# Mutating a nanobody against a bacterial protein

The target is a bacterial type I restriction enzyme R protein N-terminal domain-containing protein.

Target sequence: MSEPFRTRTDGGRTLVHDPVRRKWVALTPEEGVRQRLLADLLRLGYPVGLLAVERGVVFGGRTWRADVVAYGRDQRPLLLAECKAPGVPIDQTTFDQLARYNAVLDAPVLVVDNGAARYCCVRTASGWDFVDAVPRFGAG

Starting nanobody, numbered sequentially along its chain: QLQLVESGGGLVQAGGSMRLSCAASGTVTVIAMGWHRQAPGKQRELVAKIFLGSSSYDDSVKGRFTISRDNTKNTVYLQMNSLKVEDTAVYYCAAKVLSNPTRTYWGQGTQVTVSS

This is the structural model for those sequences.
């Protein structure tokens, strides 16, 4: 399948257009995973103006960079995603780390994606549940 | 494959306490664990679960039951205090694994009987 994002070659290296950051960035393996996820979020109705990439987050005097954050129309975090390069394994520590970062953001949707697998869990009245797909924007 | 082995069930007087244990074994990454119960003639219902550092409980057991997990042993515990006759049920351990996170794996169940 063709890639869902724009690429070009500049001086022997491949760049990808990031519609969220509105610039051309290096197409690393991890960036490819991130850009595929962003394309999927756009297709699911997430407004590009409500997405953030590599956003700085401070809590407890420490700084962390969130890979992808989607915001709701109320300006609250709606989705937090962690992107890994292909070949980086996803395990319990991946989810433990994401949950710690989410203590500050309190997003009701969490995504982990390494290109080979994408996991999505949503907060419900009874805690967290995995779902088969990232929810559409505004569907609840 | 994943195996879930419950222990700790049995007979207890009302007002008493009991601790259930469930060990998960296998070559899989366990991401969530919990307890369900099924009383005679009733549907299996969630009692408690733990995932992403968050615990949740059925309203009927809040304040009396505590779920905890030892991630180094892939073991979940259910501490049951102030037991009531209506807590009598078969208690099933439940787990979800990374390779198929929407599927629930079940233990064989352990009987808990609360006598008045």

All structures and binding outcomes here are predictions, with no experiments behind them.

## Round 1: L52→K

How does binding shift, if at all, with L52→K? It is predicted to shift downward.

In the starting design, the first baseline, L52 of the binder's CDR2 rests against target F95, A99 and W128. With lysine, the nanobody cannot be placed reliably. Burying a charge among these nonpolar side chains is probably costly.

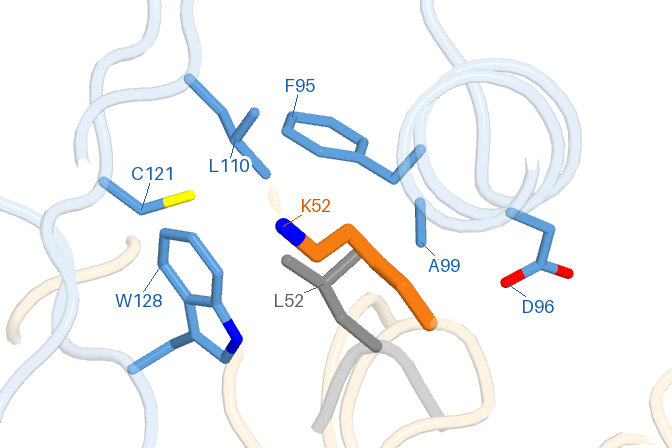
L52→K, with the old side chain gray, the new one orange, and target residues including F95, A99 and W128 blue. These views use one predicted model apiece and draw its polar contacts as dashes; the text counts only contacts that most of the models share.

## Round 2: T102→D

If T102→D is made, does binding suffer? Yes, predicted binding suffers.

T102 in CDR3 touches target F130 and V131, while the mutant has no dependable binding geometry. Aspartate lacks threonine's methyl group and adds a charge, both plausibly unwelcome beside two hydrophobic residues.

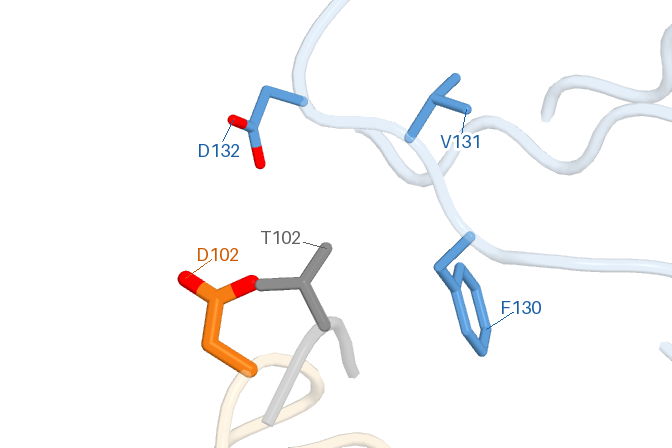
T102→D beside target F130, V131 and D132.

## Round 3: S56→M and L98→Y

Do S56→M and L98→Y compromise recognition of the target? Yes, modelled recognition is compromised.

S56 in CDR2 hydrogen-bonds to the backbone of target S126. L98 in CDR3 nestles against target I90, F95 and Y119, and its backbone hydrogen-bonds to Y119. The double mutant's placement is uncertain. Tyrosine may crowd the leucine's site, but either mutation could be responsible.

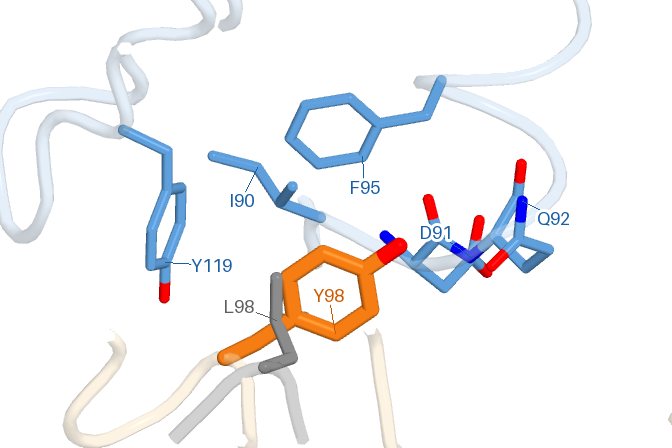
L98→Y with target I90, F95 and Y119.

## Round 4: S55→T and T102→G

Which way, if any, does binding move with S55→T and T102→G? The prediction moves downward.

S55 in CDR2 has no lasting contact with the target, whereas T102 lies against target F130 and V131. No trustworthy complex emerges. Glycine removes a contacting side chain and may loosen CDR3, making it the likelier cause, though the pair does not prove it.

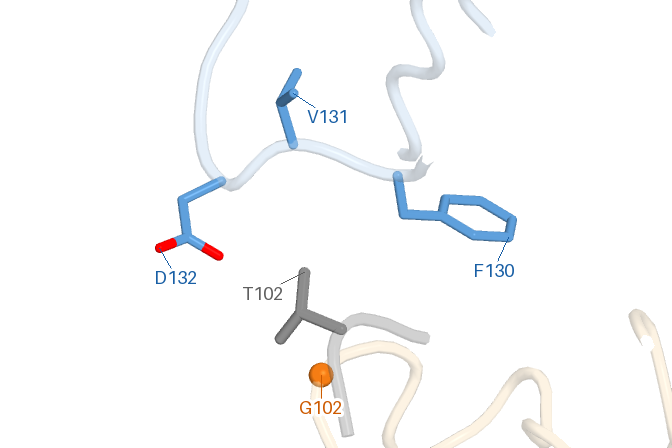
T102→G near target F130, V131 and D132.

## Round 5: V30→L

Would binding suffer with V30→L? Yes, it is expected to suffer.

V30 in CDR1 only grazes target Q92, yet leucine leaves the binder's position unresolved. So light a contact does not explain the loss, although replacing a β-branched residue might alter the loop's shape.

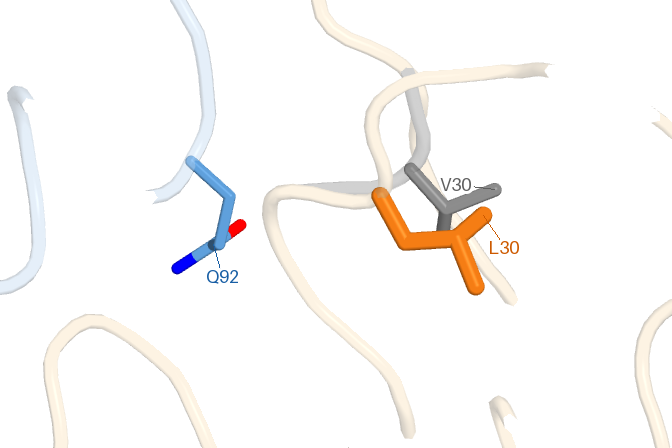
V30→L next to target Q92.

## Round 6: F51→Y

Does F51→Y compromise recognition? Yes, computed recognition is poorer.

F51 in CDR2 presses against target C121, W128 and F130. Tyrosine adds only a hydroxyl, yet yields no convincing bound arrangement. This largely nonpolar patch may lack room for that group, or a partner to hydrogen-bond with it.

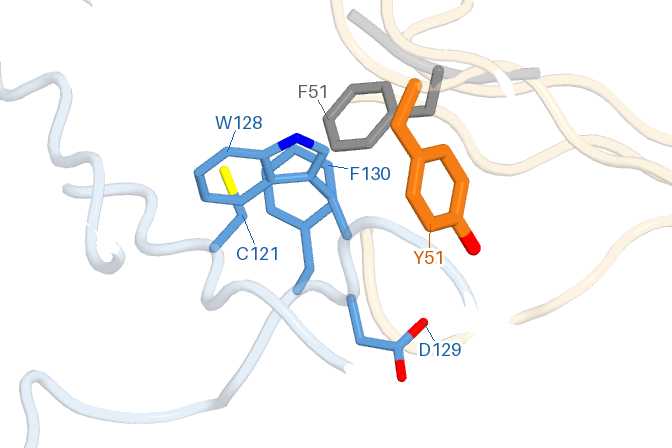
F51→Y among target C121, W128, D129 and F130.

## Round 7: F51→M

How does binding respond, if at all, to F51→M? Predicted binding rises.

M51 keeps the contacts with target C121, W128 and F130 and adds D129. The binder's L52 also reaches target C121, although L98 loses its backbone hydrogen bond to target Y119. A flexible hydrophobic chain may follow this surface better than a rigid ring. F51→M enters the baseline.

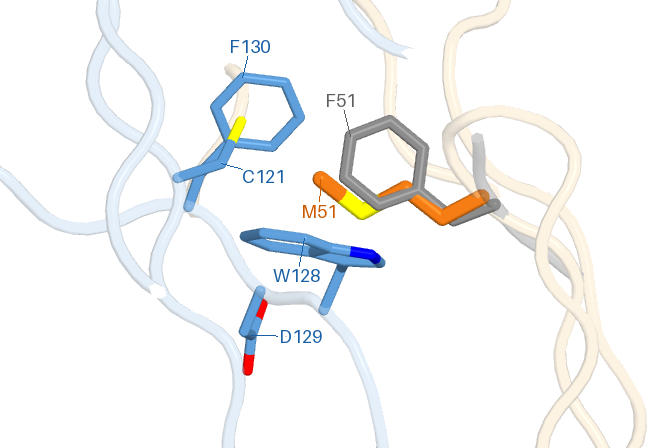
F51→M among target C121, W128, D129 and F130.

## Round 8: I31→V

If I31→V is made, does binding suffer? No, it is predicted to improve greatly.

This CDR1 position touches target F130 both before and after losing one carbon. Elsewhere, the binder's L52 picks up a contact with target A99, also seen in the starting design. The loops may settle more comfortably, but these contacts hardly explain so large a gain. I31→V is carried forward.

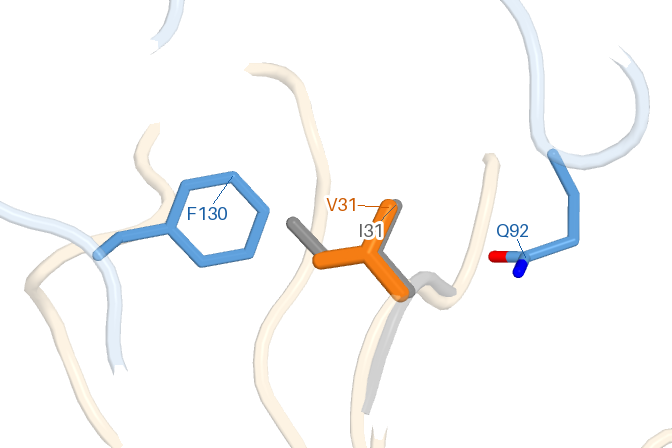
I31→V with target Q92 and F130.

## Round 9: L98→F

Is recognition compromised by L98→F? Yes, predicted recognition is severely compromised.

L98 fits against target I90, F95 and Y119, while the phenylalanine variant cannot be positioned with any certainty. Hydrophobicity alone seems insufficient. Together with the tyrosine in round 3, this suggests that the site suits a branched aliphatic chain better than a broad ring.

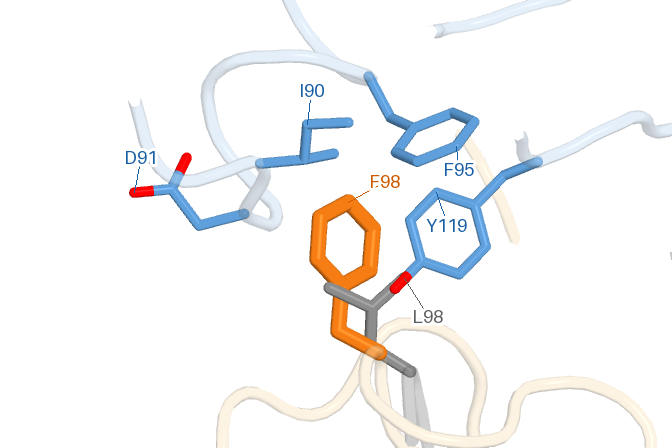
L98→F against target I90, D91, F95 and Y119.

## Round 10: M51→F and T102→S

Does binding shift with M51→F and T102→S? Computed binding drops sharply.

In the baseline, M51 meets target C121, W128, D129 and F130, and T102 also touches F130. The mutant gives no reliable complex. Phenylalanine undoes the favorable mutation of round 7, and serine removes a methyl group. Both may contribute, in unknown shares.

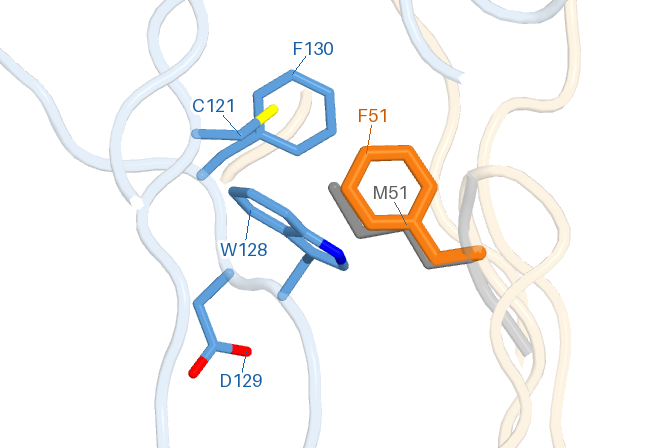
M51→F beside target C121, W128, D129 and F130.

## Round 11: T102→F

Would T102→F make binding suffer? Yes, modelled binding suffers badly.

F102 keeps threonine's contact with target F130 and adds Y119, but the binder's neighboring P101 loses both. The salt bridge to target D129 also passes from binder K96 to K49. The ring appears to displace its own loop, so a local gain in contact can cost the wider interface.

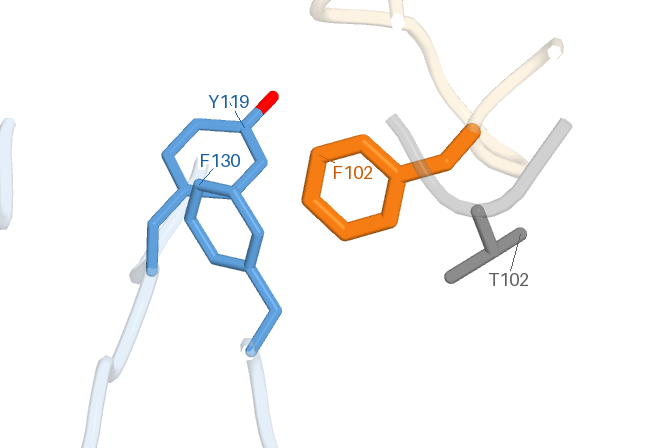
T102→F with target Y119 and F130, the old binder superimposed on the new pose.

## Round 12: T29→Q and S56→Y

Do T29→Q and S56→Y compromise recognition? No, predicted recognition improves.

T29 in CDR1 touches target D91 and Q92. Glutamine keeps the D91 contact and hydrogen-bonds to the Q92 backbone. Y56 trades serine's hydrogen bond to the target S126 backbone for packing across S126 and G127.

Elsewhere, the binder's V30 backbone bonds to target Q92, K49 bonds to the target S126 backbone, and L98 reaches target D91. The longer side chains may suit these two target loops, but neither earns the credit alone. Both join the baseline.

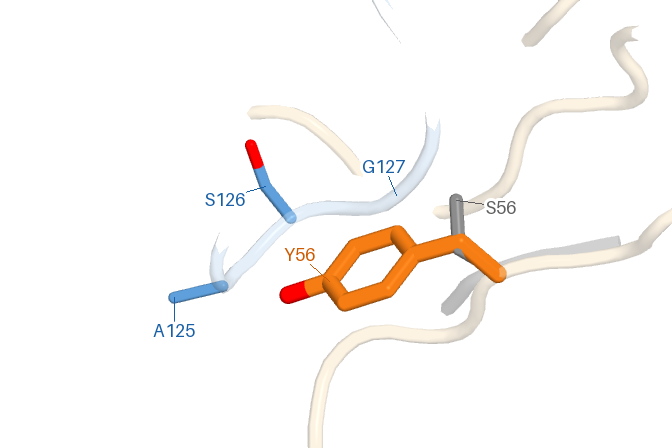
S56→Y over target A125, S126 and G127.

## Round 13: Y56→R

How does binding change, if at all, with Y56→R? It is predicted to weaken.

Arginine lies against target S126 and G127 just as tyrosine does, so the contact partners do not explain the decline. A flat ring may cover the backbone around a glycine better than a flexible, charged chain.

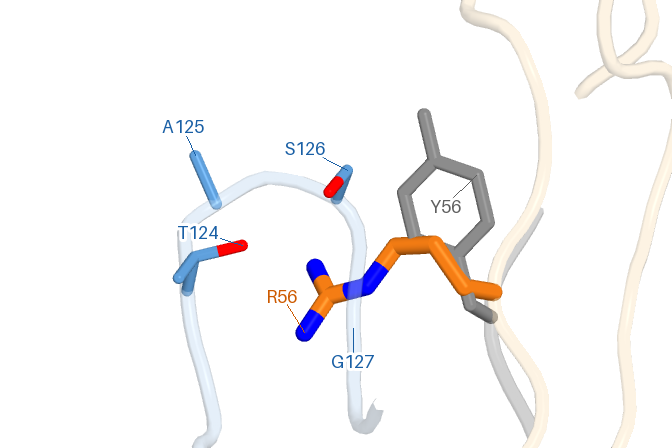
Y56→R along target T124, A125, S126 and G127.

## Round 14: Q29→N

If Q29→N is made, does binding suffer? No, predicted binding holds about steady.

Asparagine preserves both the contact with target D91 and the hydrogen bond to the Q92 backbone. The shared amide seems to matter more than chain length. The baseline keeps Q29.

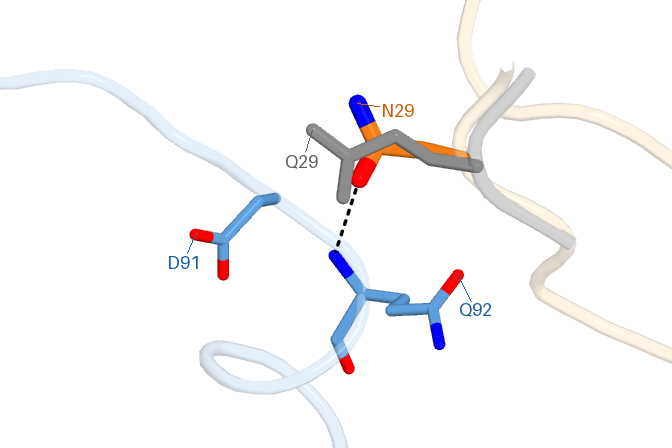
Q29→N beside target D91 and Q92.

## Round 15: L52→V and Y56→M

Do L52→V and Y56→M impair recognition? Yes, recognition is expected to decline.

V52 retains target A99 and W128 and gains L110, but loses leucine's contacts with F95 and C121. M56 still touches target S126 and G127, now without a ring. Shorter reach at 52 and less flat surface at 56 are both plausible causes, and this round cannot separate them.

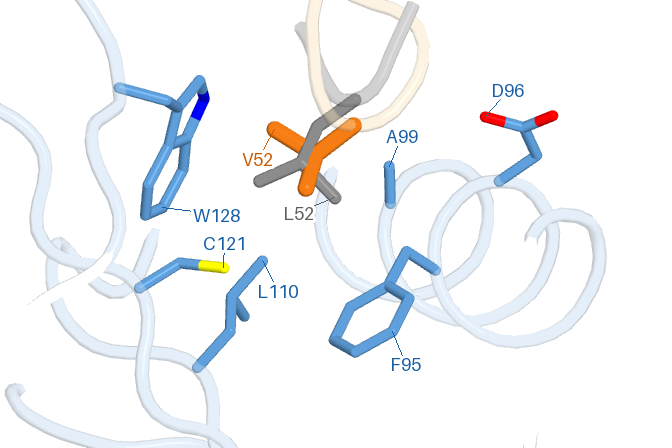
L52→V with target F95, A99, L110, C121 and W128.

## Round 16: Y56→R and T102→R

Which way, if any, does binding shift with Y56→R and T102→R? Modelled binding shifts downward.

R102 keeps the contacts with target F130 and V131, adding a hydrogen bond to the F130 backbone and a salt bridge with D132. Binder N71 and N74 gain hydrogen bonds to target D96 and Q92, respectively. R56 remains on target S126 and G127 but sits near the like charge of target R123.

Since Y56→R alone is unfavorable, it may outweigh these gains. The effect of T102→R by itself is unknown.

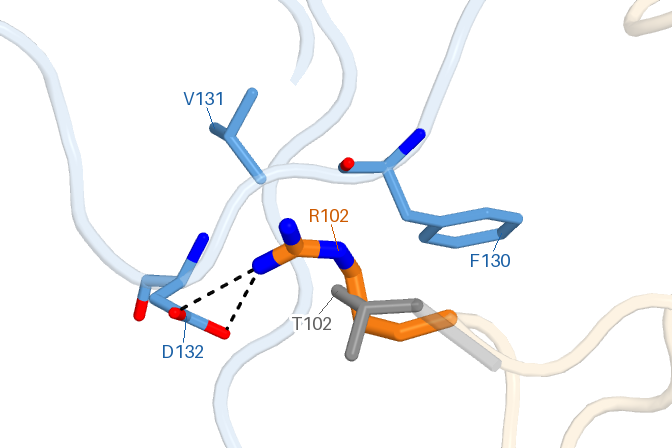
T102→R with target F130, V131 and D132.

## Round 17: V31→M

Would binding suffer with V31→M? No, computed binding stays about the same.

M31 keeps target F130 and extends to Q92 and F95, while the binder's V30 loses its backbone hydrogen bond to Q92. These changes may cancel. Tolerance of methionine suggests that small size alone does not explain valine's advantage over isoleucine. V31 stays.

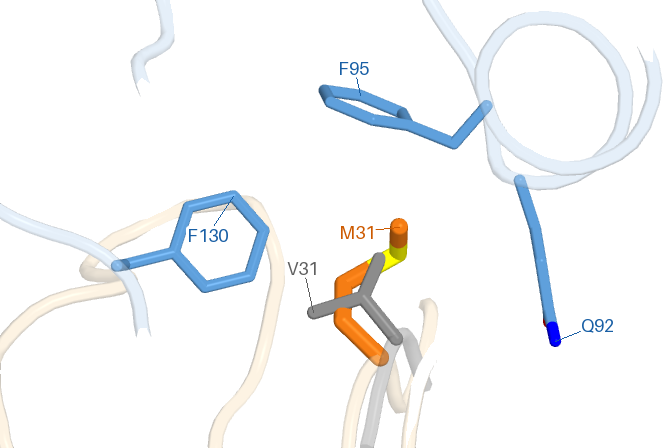
V31→M near target Q92, F95 and F130.

## The design with T29→Q, I31→V, F51→M and S56→Y

The best design is the baseline set in round 12. Its interface is modelled with confidence, and it is predicted to bind far better than the starting nanobody.

Final sequence: QLQLVESGGGLVQAGGSMRLSCAASGTVQVVAMGWHRQAPGKQRELVAKIMLGSSYYDDSVKGRFTISRDNTKNTVYLQMNSLKVEDTAVYYCAAKVLSNPTRTYWGQGTQVTVSS

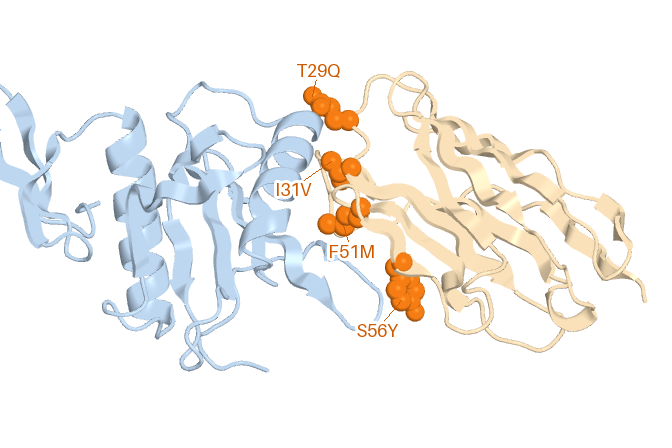
The whole final complex, with the target pale blue, the binder pale orange and the side chains that differ from the start as orange spheres.

## What this target wants from a binder

The predictions favor aliphatic or flexible hydrophobic side chains against the target's aromatic surface of F95, Y119, W128 and F130. On the binder, that means methionine at 51, leucine at 52 and 98, and valine or methionine at 31, with P101 and a compact T102 beside target F130.

Around this core, they favor an amide at binder position 29 facing the target Q92 backbone, together with tyrosine at 56 over target S126 and G127. Binder V30 and K49 supply further hydrogen bonds, and K96 pairs with target D129.

The predictions disfavor aromatic rings at binder positions 51, 98 and 102, along with leucine at 30, isoleucine at 31, lysine at 52, arginine at 56 and aspartate at 102. Shortening 52 or 102 also looks unfavorable, though that evidence comes only from paired mutations.